# Fitting an antibody to the loops of an F5/8 type C domain

How can a binder grip a surface made mostly of loops, where polar groups and charges of both signs mingle with a few hydrophobic side chains? Burying a polar group strips away its water, a cost best repaid with a well-placed partner. That is the problem at this site on an F5/8 type C domain-containing protein from Bacillaceae. All structures and binding effects described here come from computation, and none has been measured in the laboratory.

Target sequence: MGPATVDEDFESGTKGAYSAGNVSLSSGSWYFDNALLGNLSSDKKNGIQSARVRSYGTLTMKFDVNGAKSVQVSHANFGTDTGASWQLQMSTNGGTSWTNVGSSNTSGSALAVKTFTLNLTSPVRFRIVVSGTSGKRLNFDDILISN

Starting antibody Fv: VH: EVQLVQSGAEVKKPGASVKVSCKASGYTFTVDSMYWVRQAPGQGLEWIGEIYPGEGETNFNEKFKSRATLTVDTSTSTAYLELSSLRSEDTAVYYCARGVAGDYWGQGTLVTVSS VL: DIQMTQSPSSLSASVGDRVTITCKASQNINKNLAWFQQKPGKAPKGLIRSASTLLSGVPSRFSGSGSGTDFTLTISSLQPEDFATYYCQQYYSIPLTFGQGTKVEIK

The predicted pose of the binder on its target:
Amino acid sequence: MGPATVDEDFESGTKGAYSAGNVSLSSGSWYFDNALLGNLSSDKKNGIQSARVRSYGTLTMKFDVNGAKSVQVSHANFGTDTGASWQLQMSTNGGTSWTNVGSSNTSGSALAVKTFTLNLTSPVRFRIVVSGTSGKRLNFDDILISN
Amino acid sequence: EVQLVQSGAEVKKPGASVKVSCKASGYTFTVDSMYWVRQAPGQGLEWIGEIYPGEGETNFNEKFKSRATLTVDTSTSTAYLELSSLRSEDTAVYYCARGVAGDYWGQGTLVTVSS
Amino acid sequence: DIQMTQSPSSLSASVGDRVTITCKASQNINKNLAWFQQKPGKAPKGLIRSASTLLSGVPSRFSGSGSGTDFTLTISSLQPEDFATYYCQQYYSIPLTFGQGTKVEIK
């Protein structure tokens, strides 16, 4: 049967602290490291909350999809933060090792969509790795994976 | 099962301060923000500010920023609004509400400021 | 500040009528909009979040729609207990702001 589509809006879970842990979301389990589900007005979001990730944090799928042609990520700086950047990575071996998808990205003050075009036909999973100035935060929302 | 229970009515003179409490139960206090709103008699709703109890982060309506203080006590699951330098136009019912979308509300605390 | 403008400011309707209330934001707020019901002397009660998500315990005759700047609350078949003032609220940016309210009166 054909591959699954991910449409993760981060609305169906809770995580109130940056300490690492798994969160059960509508698409599956995600590992939040130095990250939480932010629901302040300063969290940029479409809905009541989004993933807030501090520099050197990660947001990792704990499940595979069967192939991927497109990944879309909505992203913004938390509040008035500047100086963080982010990298999409993929794993084709169940999260044992990771490779970059495209270049590093910076974010603006409002949610914007970044699209990654792919041609993957085998099981794959993705993560977002945040870096840049220590203590700076990014918001991520509406992660869509299409095949 | 989510409940927000506020402290009782207050009568204050101009220039005084007031501290309103909001005790939360029925959910994990640290995973949701809480905001404070007031409603003057016969008027609409005015947002004062918010606090994220898990990390202590706050945001304020600039109108109140110099006079309002938001705190929490996570051991008692209680949020507090303190408003200083009270004026007669601060007479209102003060509410706490859970989350940015206000999905649960306290019963309200009437604060009357009169000379 | 984002201004929220509700329409109409008041309305009168009969039991069983379909009622619509609109809320217009002065700029894009995505779907970051909530609707509340407030009866005289009572705290507001949440109805809808994220423009269209019905809160727990809210009757299914209530629904919300819209995104961006134009939003609608609909009561599909008005009941006597729906007499109240209805508010929209944006939570896209600080300060959070409310519409001026729409008073619904039952004929």
């Amino acid at each position: 049967m054909g591959p699954a589509t991910v449409d993760e809006d981060f609305e169906s879970g809770t995580k109130g602290a940056y300490s690492a842990g798994n969160v059960s979301l509508s698409s599956g389990s995600w590992y939040f490291d130095n990250a939480l589900l932010g629901n302040l007005s300063s969290d940029k979001k479409n809905g009541i909350q989004s993933a807030r990730v501090r520099s050197y944090g990660t947001l990792t799928m704990k499940f595979d999809v069967n192939g991927a042609k497109s990944v879309q990520v909505s992203h913004a700086n938390f509040g008035t933060d500047t100086g963080a950047s982010w990298q999409l990575q993929m794993s084709t071996n169940g999260g044992t090792s990771w490779t970059n998808v495209g270049s590093s990205n910076t974010s603006g003050s409002a949610l914007a969509v970044k699209t990654f075009t792919l041609n993957l036909t085998s099981p794959v999973r993705f993560r977002i790795v945040v870096s840049g100035t220590s203590g700076k935060r990014l918001n991520f929302d509406d992660i869509l994976i299409s095949n | 099962e989510v409940q927000l229970v506020q402290s009782g009515a207050e009568v204050k003179k101009p220039g005084a301060s007031v501290k309103v409490s909001c005790k939360a139960s029925g959910y994990t206090f640290t995973v949701d923000s809480m905001y404070w709103v007031r409603q003057a008699p016969g008027q609409g709703l005015e947002w004062i500010g918010e606090i994220y109890p898990g990390e202590g982060e706050t945001n304020f309506n600039e109108k109140f920023k110099s006079r309002a203080t938001l705190t929490v006590d996570t051991s008692t699951s209680t949020a507090y609004l303190e408003l200083s330098s009270l004026r007669s136009e601060d007479t209102a019912v003060y509410y706490c509400a859970r989350g940015v979308a206000g999905d649960y509300w306290g019963q309200g605390t009437l604060v009357t400021v009169s000379s | 500040d984002i201004q929220m403008t509700q329409s109409p400011s008041s309305l009168s309707a009969s039991v069983g009528d379909r009622v619509t209330i609109t809320c217009k934001a002065s700029q894009n707020i995505n779907k970051n909009l909530a609707w509340f019901q407030q009866k005289p002397g009572k705290a507001p009660k949440g109805l809808i979040r994220s423009a269209s998500t019905l809160l727990s315990g809210v009757p299914s005759r209530f629904s919300g729609s819209g995104s961006g700047t134009d939003f609608t609350l609909t009561i599909s078949s008005l009941q006597p207990e729906d007499f109240a003032t209805y508010y929209c609220q944006q939570y896209y940016s600080i300060p959070l702001t409310f519409g001026q309210g729409t008073k619904v009166e039952i004929k």

Binder residues are marked HC (heavy chain) or LC (light chain), and unmarked residues belong to the target. Numbering runs sequentially along each chain. Each variant is made from, and compared with, the current lead, which is initially the starting design.

## LC Leu96Ser

LC Leu96, in CDR-L3, only grazes Ser41. What happens when it becomes a small, polar serine?

Prediction: The effect is negative. The serine makes no lasting target contact, and the binder adopts a different pose. Leucine may help shape the binding surface more than its light contact suggests.

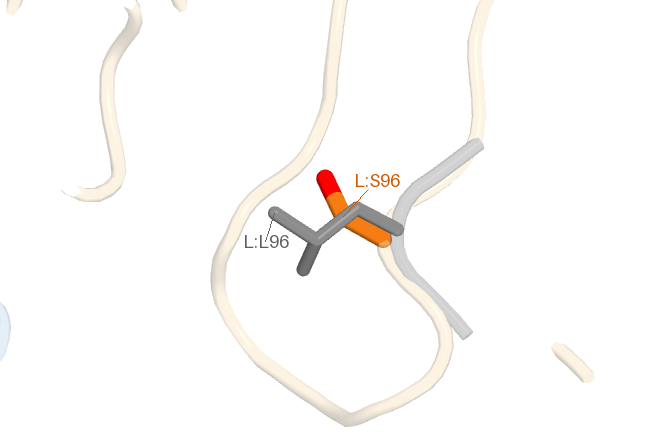
LC Leu96Ser, with the old binder overlaid on the new pose and no target residue near enough to draw; close-ups show old side chains in gray, new ones in orange and target residues in blue. The close-ups each come from a single predicted structure, whose polar contacts are dashed; the text counts only contacts that most of the models share.

## LC Asn32His

LC Asn32, in CDR-L1, hydrogen-bonds to the backbone of Lys45 and Gly47 and rests against Gly47. How does histidine fare here?

Prediction: The replacement is strongly deleterious, and no reliable pose emerges. Histidine can form hydrogen bonds, but its ring probably cannot reproduce the amide's geometry against this backbone.

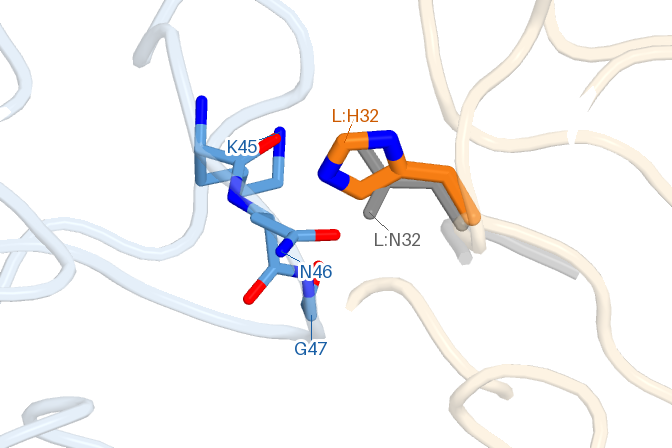
LC Asn32His overlaid on the lead's pose, beside Lys45, Asn46 and Gly47.

## LC Tyr92Met

LC Tyr92, in CDR-L3, brushes Ser41 and Ala110. What follows from exchanging its ring for flexible methionine?

Prediction: The variant comes out far behind, with no dependable placement on the target. Such faint contacts do not explain the loss, though the ring might support the binder's own loops.

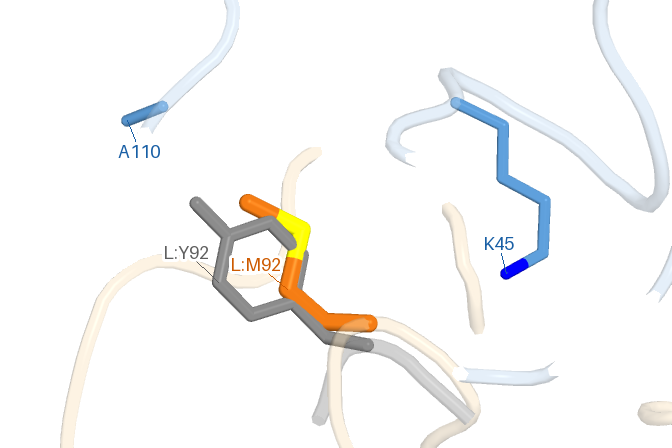
LC Tyr92Met overlaid on the lead's pose, with Lys45 and Ala110.

## HC Val31Phe

HC Val31, in CDR-H1, lies against Thr14, and its backbone hydrogen-bonds to Asn39. What does a phenylalanine do here?

Prediction: It is highly damaging, leaving the binding mode uncertain. The large ring may crowd Thr14 and pull the backbone away from Asn39.

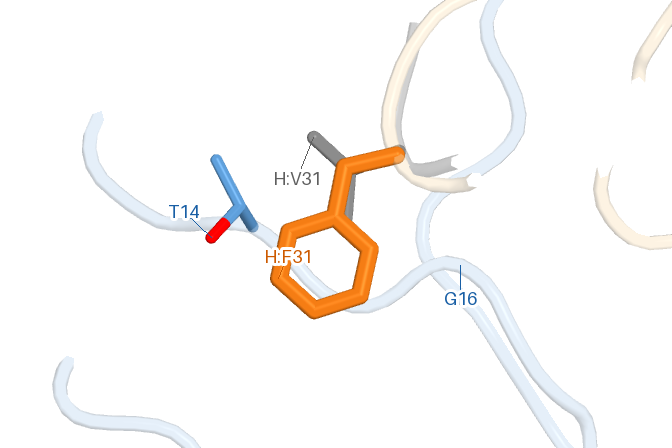
HC Val31Phe near Thr14 and Gly16.

## LC Asn30Trp/Ser50Glu

LC Asn30, in CDR-L1, sits against Asn46, while LC Ser50, in CDR-L2, skims Glu11, Gly47 and Ile48. How do tryptophan and glutamate perform together?

Prediction: The effect is strongly negative, and the complex cannot be modelled with confidence. Tryptophan may be too bulky, or the glutamate may repel Glu11, but the pair does not separate these possibilities.

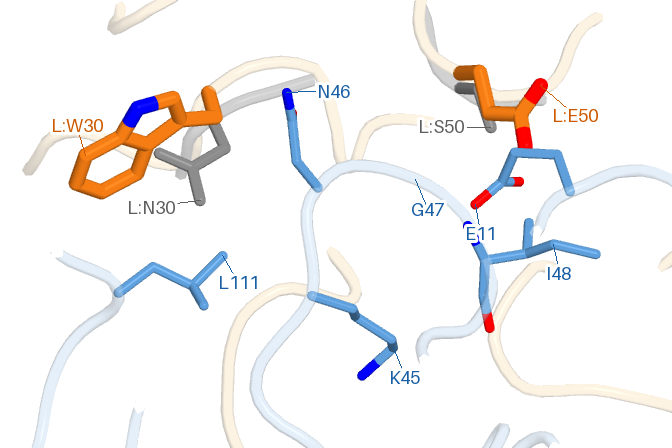
LC Asn30Trp/Ser50Glu overlaid on the lead's pose, with Glu11, Asn46, Gly47 and Ile48 among the residues drawn.

## LC Asn32Thr

LC Asn32 bonds to the backbone of Lys45 and Gly47. What if threonine, small and polar, takes its place?

Prediction: This variant falls far behind and has no trustworthy pose. Threonine is shorter and branched, so it may not reach the same partners. Together with histidine, it suggests that the site needs the amide's particular shape.

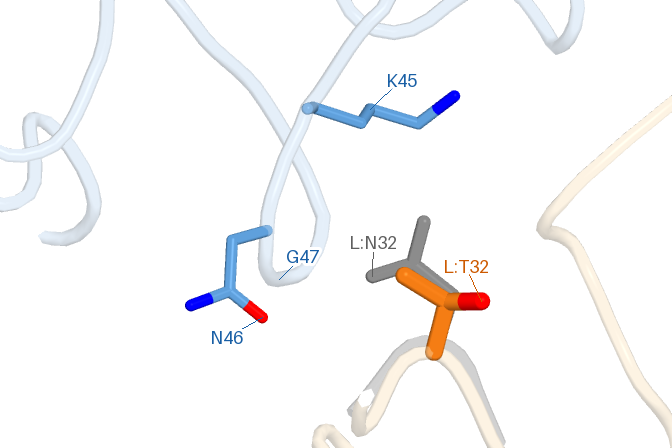
LC Asn32Thr overlaid on the lead's pose, beside Lys45, Asn46 and Gly47.

## LC Ile94Phe

LC Ile94, in CDR-L3, packs against Ser41. What is the effect of a larger, aromatic side chain?

Prediction: Phenylalanine is severely deleterious, and no convincing pose is found. The space beside Ser41 is probably too tight for a rigid ring.

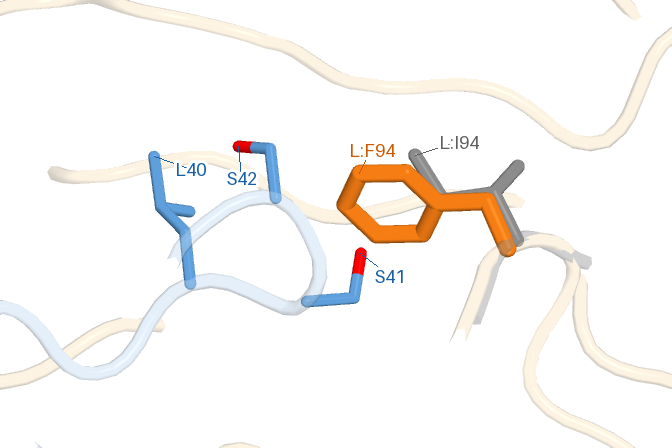
LC Ile94Phe overlaid on the lead's pose, with Leu40, Ser41 and Ser42.

## HC Glu50Leu

HC Glu50, in CDR-H2, packs against Leu40 and Ser41 and hydrogen-bonds to both the backbone and the side chain of Ser41. How does leucine compare?

Prediction: The effect is large and negative, with the binder's position left unresolved. Leucine could suit Leu40, but it cannot accept hydrogen bonds and would likely leave Ser41 without a partner.

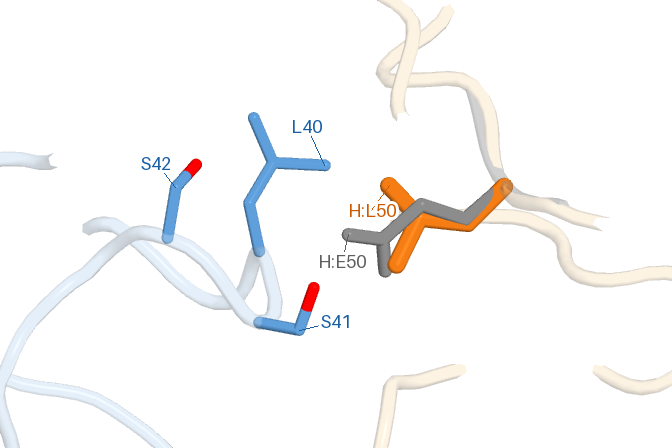
HC Glu50Leu overlaid on the lead's pose, with Leu40, Ser41 and Ser42.

## HC Tyr52Glu

HC Tyr52, in CDR-H2, hydrogen-bonds to the backbone of Leu37 and leans on Leu40. What happens when it becomes glutamate?

Prediction: The replacement is strongly beneficial, and this variant becomes the current lead. HC Glu52 keeps the Leu40 contact and forms a salt bridge with the target's Arg52, while HC Glu57 gives up its own bridge to that arginine. HC Glu55 gains a hydrogen bond to the Tyr18 backbone. The new charge pairing appears to outweigh both the lost Leu37 bond and the nearby negative charge of Asp43.

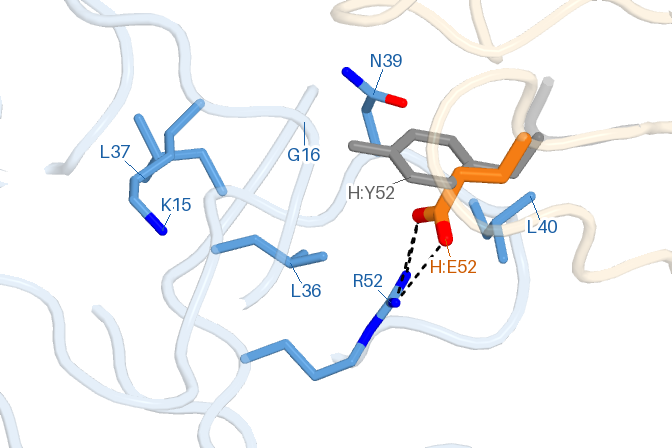
HC Tyr52Glu among target residues including Leu37, Leu40 and Arg52.

## HC Asn59Met

HC Asn59, in CDR-H2, hydrogen-bonds to Ser42. What comes of placing a longer, nonpolar methionine there?

Prediction: The variant finishes well behind the current lead. Methionine packs against Ser42 and Phe78, and the backbone of LC Lys31 gains a hydrogen bond to Asn46. These contacts apparently cannot repay the lost bond to Ser42.

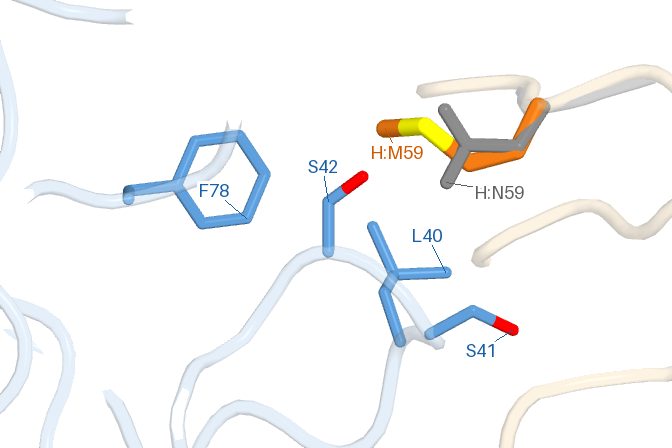
HC Asn59Met with Leu40, Ser41, Ser42 and Phe78.

## HC Asp32Ser

HC Asp32, in CDR-H1, hydrogen-bonds to Asn39. How does a smaller, uncharged serine fare?

Prediction: Serine is advantageous and joins HC Glu52 in the current lead. It makes only glancing contact with Asn39, but neighbouring HC Ser33 gains a hydrogen bond to that residue. Asn39 thus keeps a partner, plausibly without the cost of partly burying a charge.

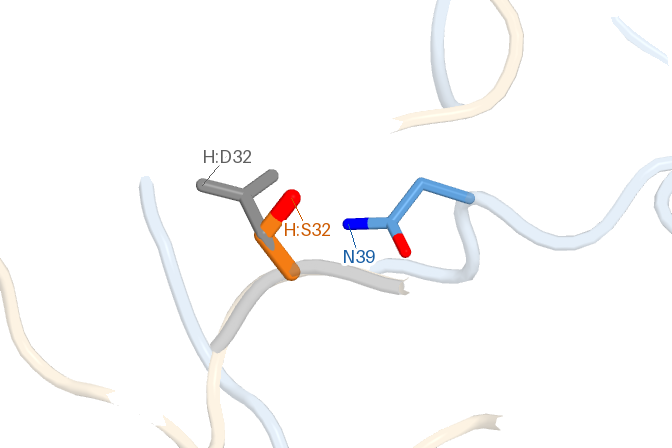
HC Asp32Ser beside Asn39.

## HC Glu52Leu / LC Asn30Ser

HC Glu52 touches Leu40, lies near Asp43 and pairs with the target's Arg52. LC Asn30 now only brushes Asn46. What do leucine and serine do in these respective positions?

Prediction: Together they are very damaging. HC Leu52 keeps the Leu40 contact but has no charge to offer, and HC Glu57 resumes its bridge to Arg52. LC Ser30 has no stable target contact. Losing the salt bridge from HC Glu52 is a likely cause, although the serine may contribute.

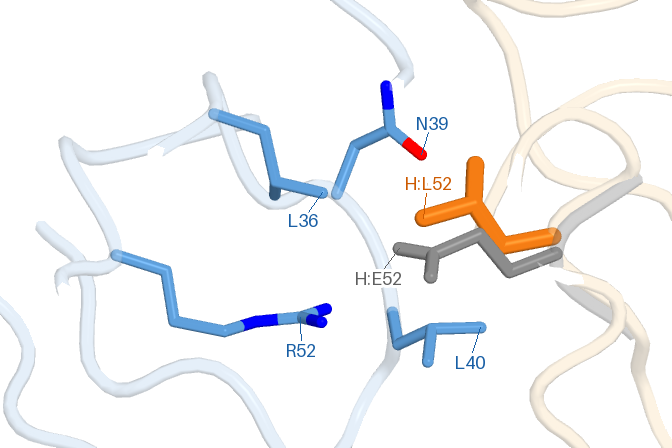
HC Glu52Leu with target residues Leu36, Asn39, Leu40 and Arg52.

## LC Asn30Leu/Ile94Val

In the current lead, LC Asn30 grazes Asn46, and LC Ile94 lightly touches Ser41 and Ser42. What is the result of leucine at the first position and valine at the second?

Prediction: The effect is positive, and both replacements are carried forward. LC Leu30 packs against Asn46, and LC Val94 against Ser41 and Ser42. LC Lys31 gains contact with Asn46 and Gly47, and the LC Tyr91 backbone hydrogen-bonds to Lys45, while HC Val100 loses a contact with Ser41. The light chain seems to sit more snugly, but neither replacement can be credited alone.

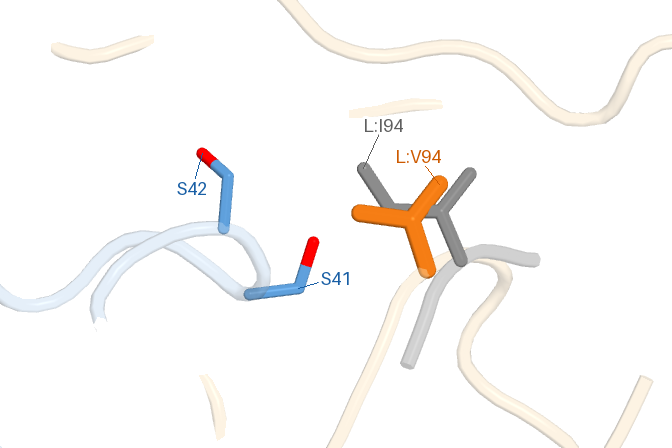
LC Ile94Val beside Ser41 and Ser42.

## HC Ser32Val

HC Ser32 makes only faint contact with Asn39. Does it matter if it becomes valine?

Prediction: The replacement is neutral, so the current lead keeps serine. Valine touches Asn39 just as lightly. This suggests that the hydroxyl is dispensable and that the earlier gain came from removing aspartate.

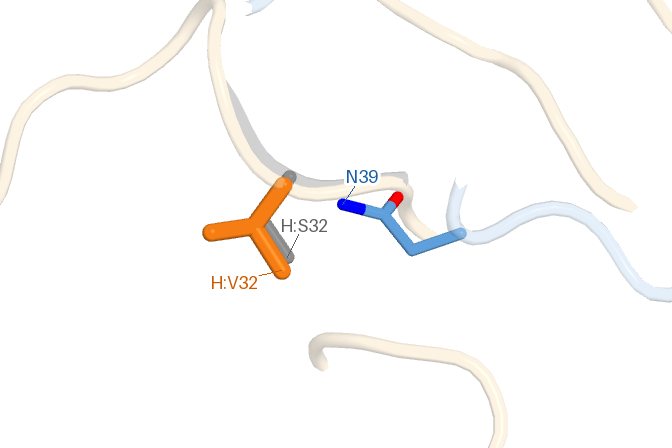
HC Ser32Val beside Asn39.

## HC Val31Asp

HC Val31 still rests on Thr14 and bonds to Asn39 through its backbone. What does aspartate change?

Prediction: It is tolerated without a clear gain, and valine stays. Aspartate keeps both interactions and adds a hydrogen bond to Thr14, which may merely offset the cost of shedding water. Given the phenylalanine result, size seems to matter more here than polarity.

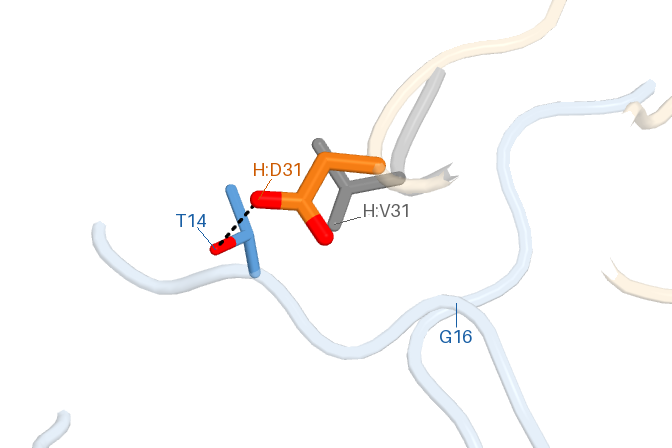
HC Val31Asp near Thr14 and Gly16.

## HC Glu52Tyr/Val100Asp

HC Glu52 contacts Leu40 and bridges to the target's Arg52, close to Asp43. HC Val100, in CDR-H3, packs against Leu40, Lys45 and Ile48. What happens with tyrosine restored at the first position and aspartate at the second?

Prediction: The variant comes out far behind, with no credible pose. Tyrosine cannot form the salt bridge, and aspartate would put a charge against hydrophobic Leu40 and Ile48. Both may hurt, though the effect of aspartate is not isolated.

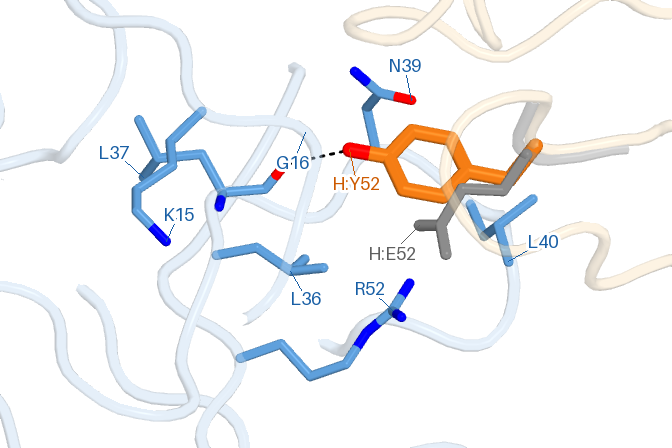
HC Glu52Tyr among target residues including Leu37, Leu40 and Arg52.

## The resulting design

The best design carries HC Asp32Ser/Tyr52Glu and LC Asn30Leu/Ile94Val. It comes out far ahead of the start in the prediction, with a confidently modelled interface.

Final sequence: VH: EVQLVQSGAEVKKPGASVKVSCKASGYTFTVSSMYWVRQAPGQGLEWIGEIEPGEGETNFNEKFKSRATLTVDTSTSTAYLELSSLRSEDTAVYYCARGVAGDYWGQGTLVTVSS VL: DIQMTQSPSSLSASVGDRVTITCKASQNILKNLAWFQQKPGKAPKGLIRSASTLLSGVPSRFSGSGSGTDFTLTISSLQPEDFATYYCQQYYSVPLTFGQGTKVEIK

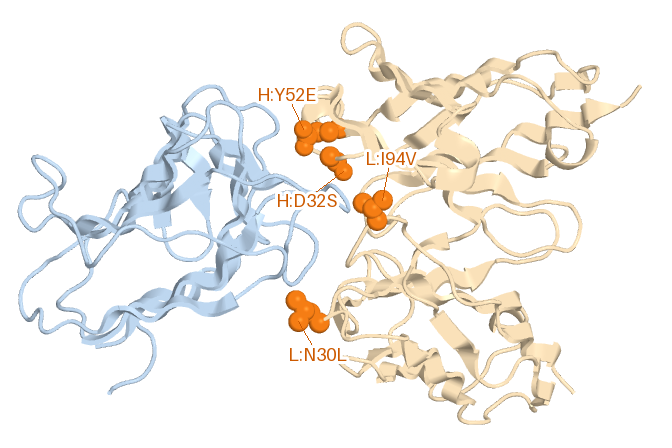
The whole final complex, with the target in pale blue, the binder in pale orange and side chains that differ from the start as orange spheres.

## What this target wants from a binder

The predictions favor precisely placed polar groups along the loop from Asn39 to Ile48. These include HC Glu50 at Ser41, HC Asn59 at Ser42, HC Ser33 at Asn39 and LC Asn32 against the backbone of Lys45 and Gly47. They also favor glutamate at HC position 52 to pair with the target's Arg52, while HC Glu57 pairs with Arg137.

Around these anchors, modest side chains do best in the models. Valine or aspartate suits HC position 31, and uncharged serine or valine suits HC position 32. LC Leu30 and LC Val94 are favored as a pair, and HC Val100 covers Leu40 and Ile48. LC Tyr92 and LC Leu96 are worth keeping despite their light contacts in the starting design.

The predictions argue against phenylalanine at HC position 31 or LC position 94, and against histidine or threonine at LC position 32. They also discourage trading the hydrogen bonds of HC Glu50 or HC Asn59 for hydrophobic packing.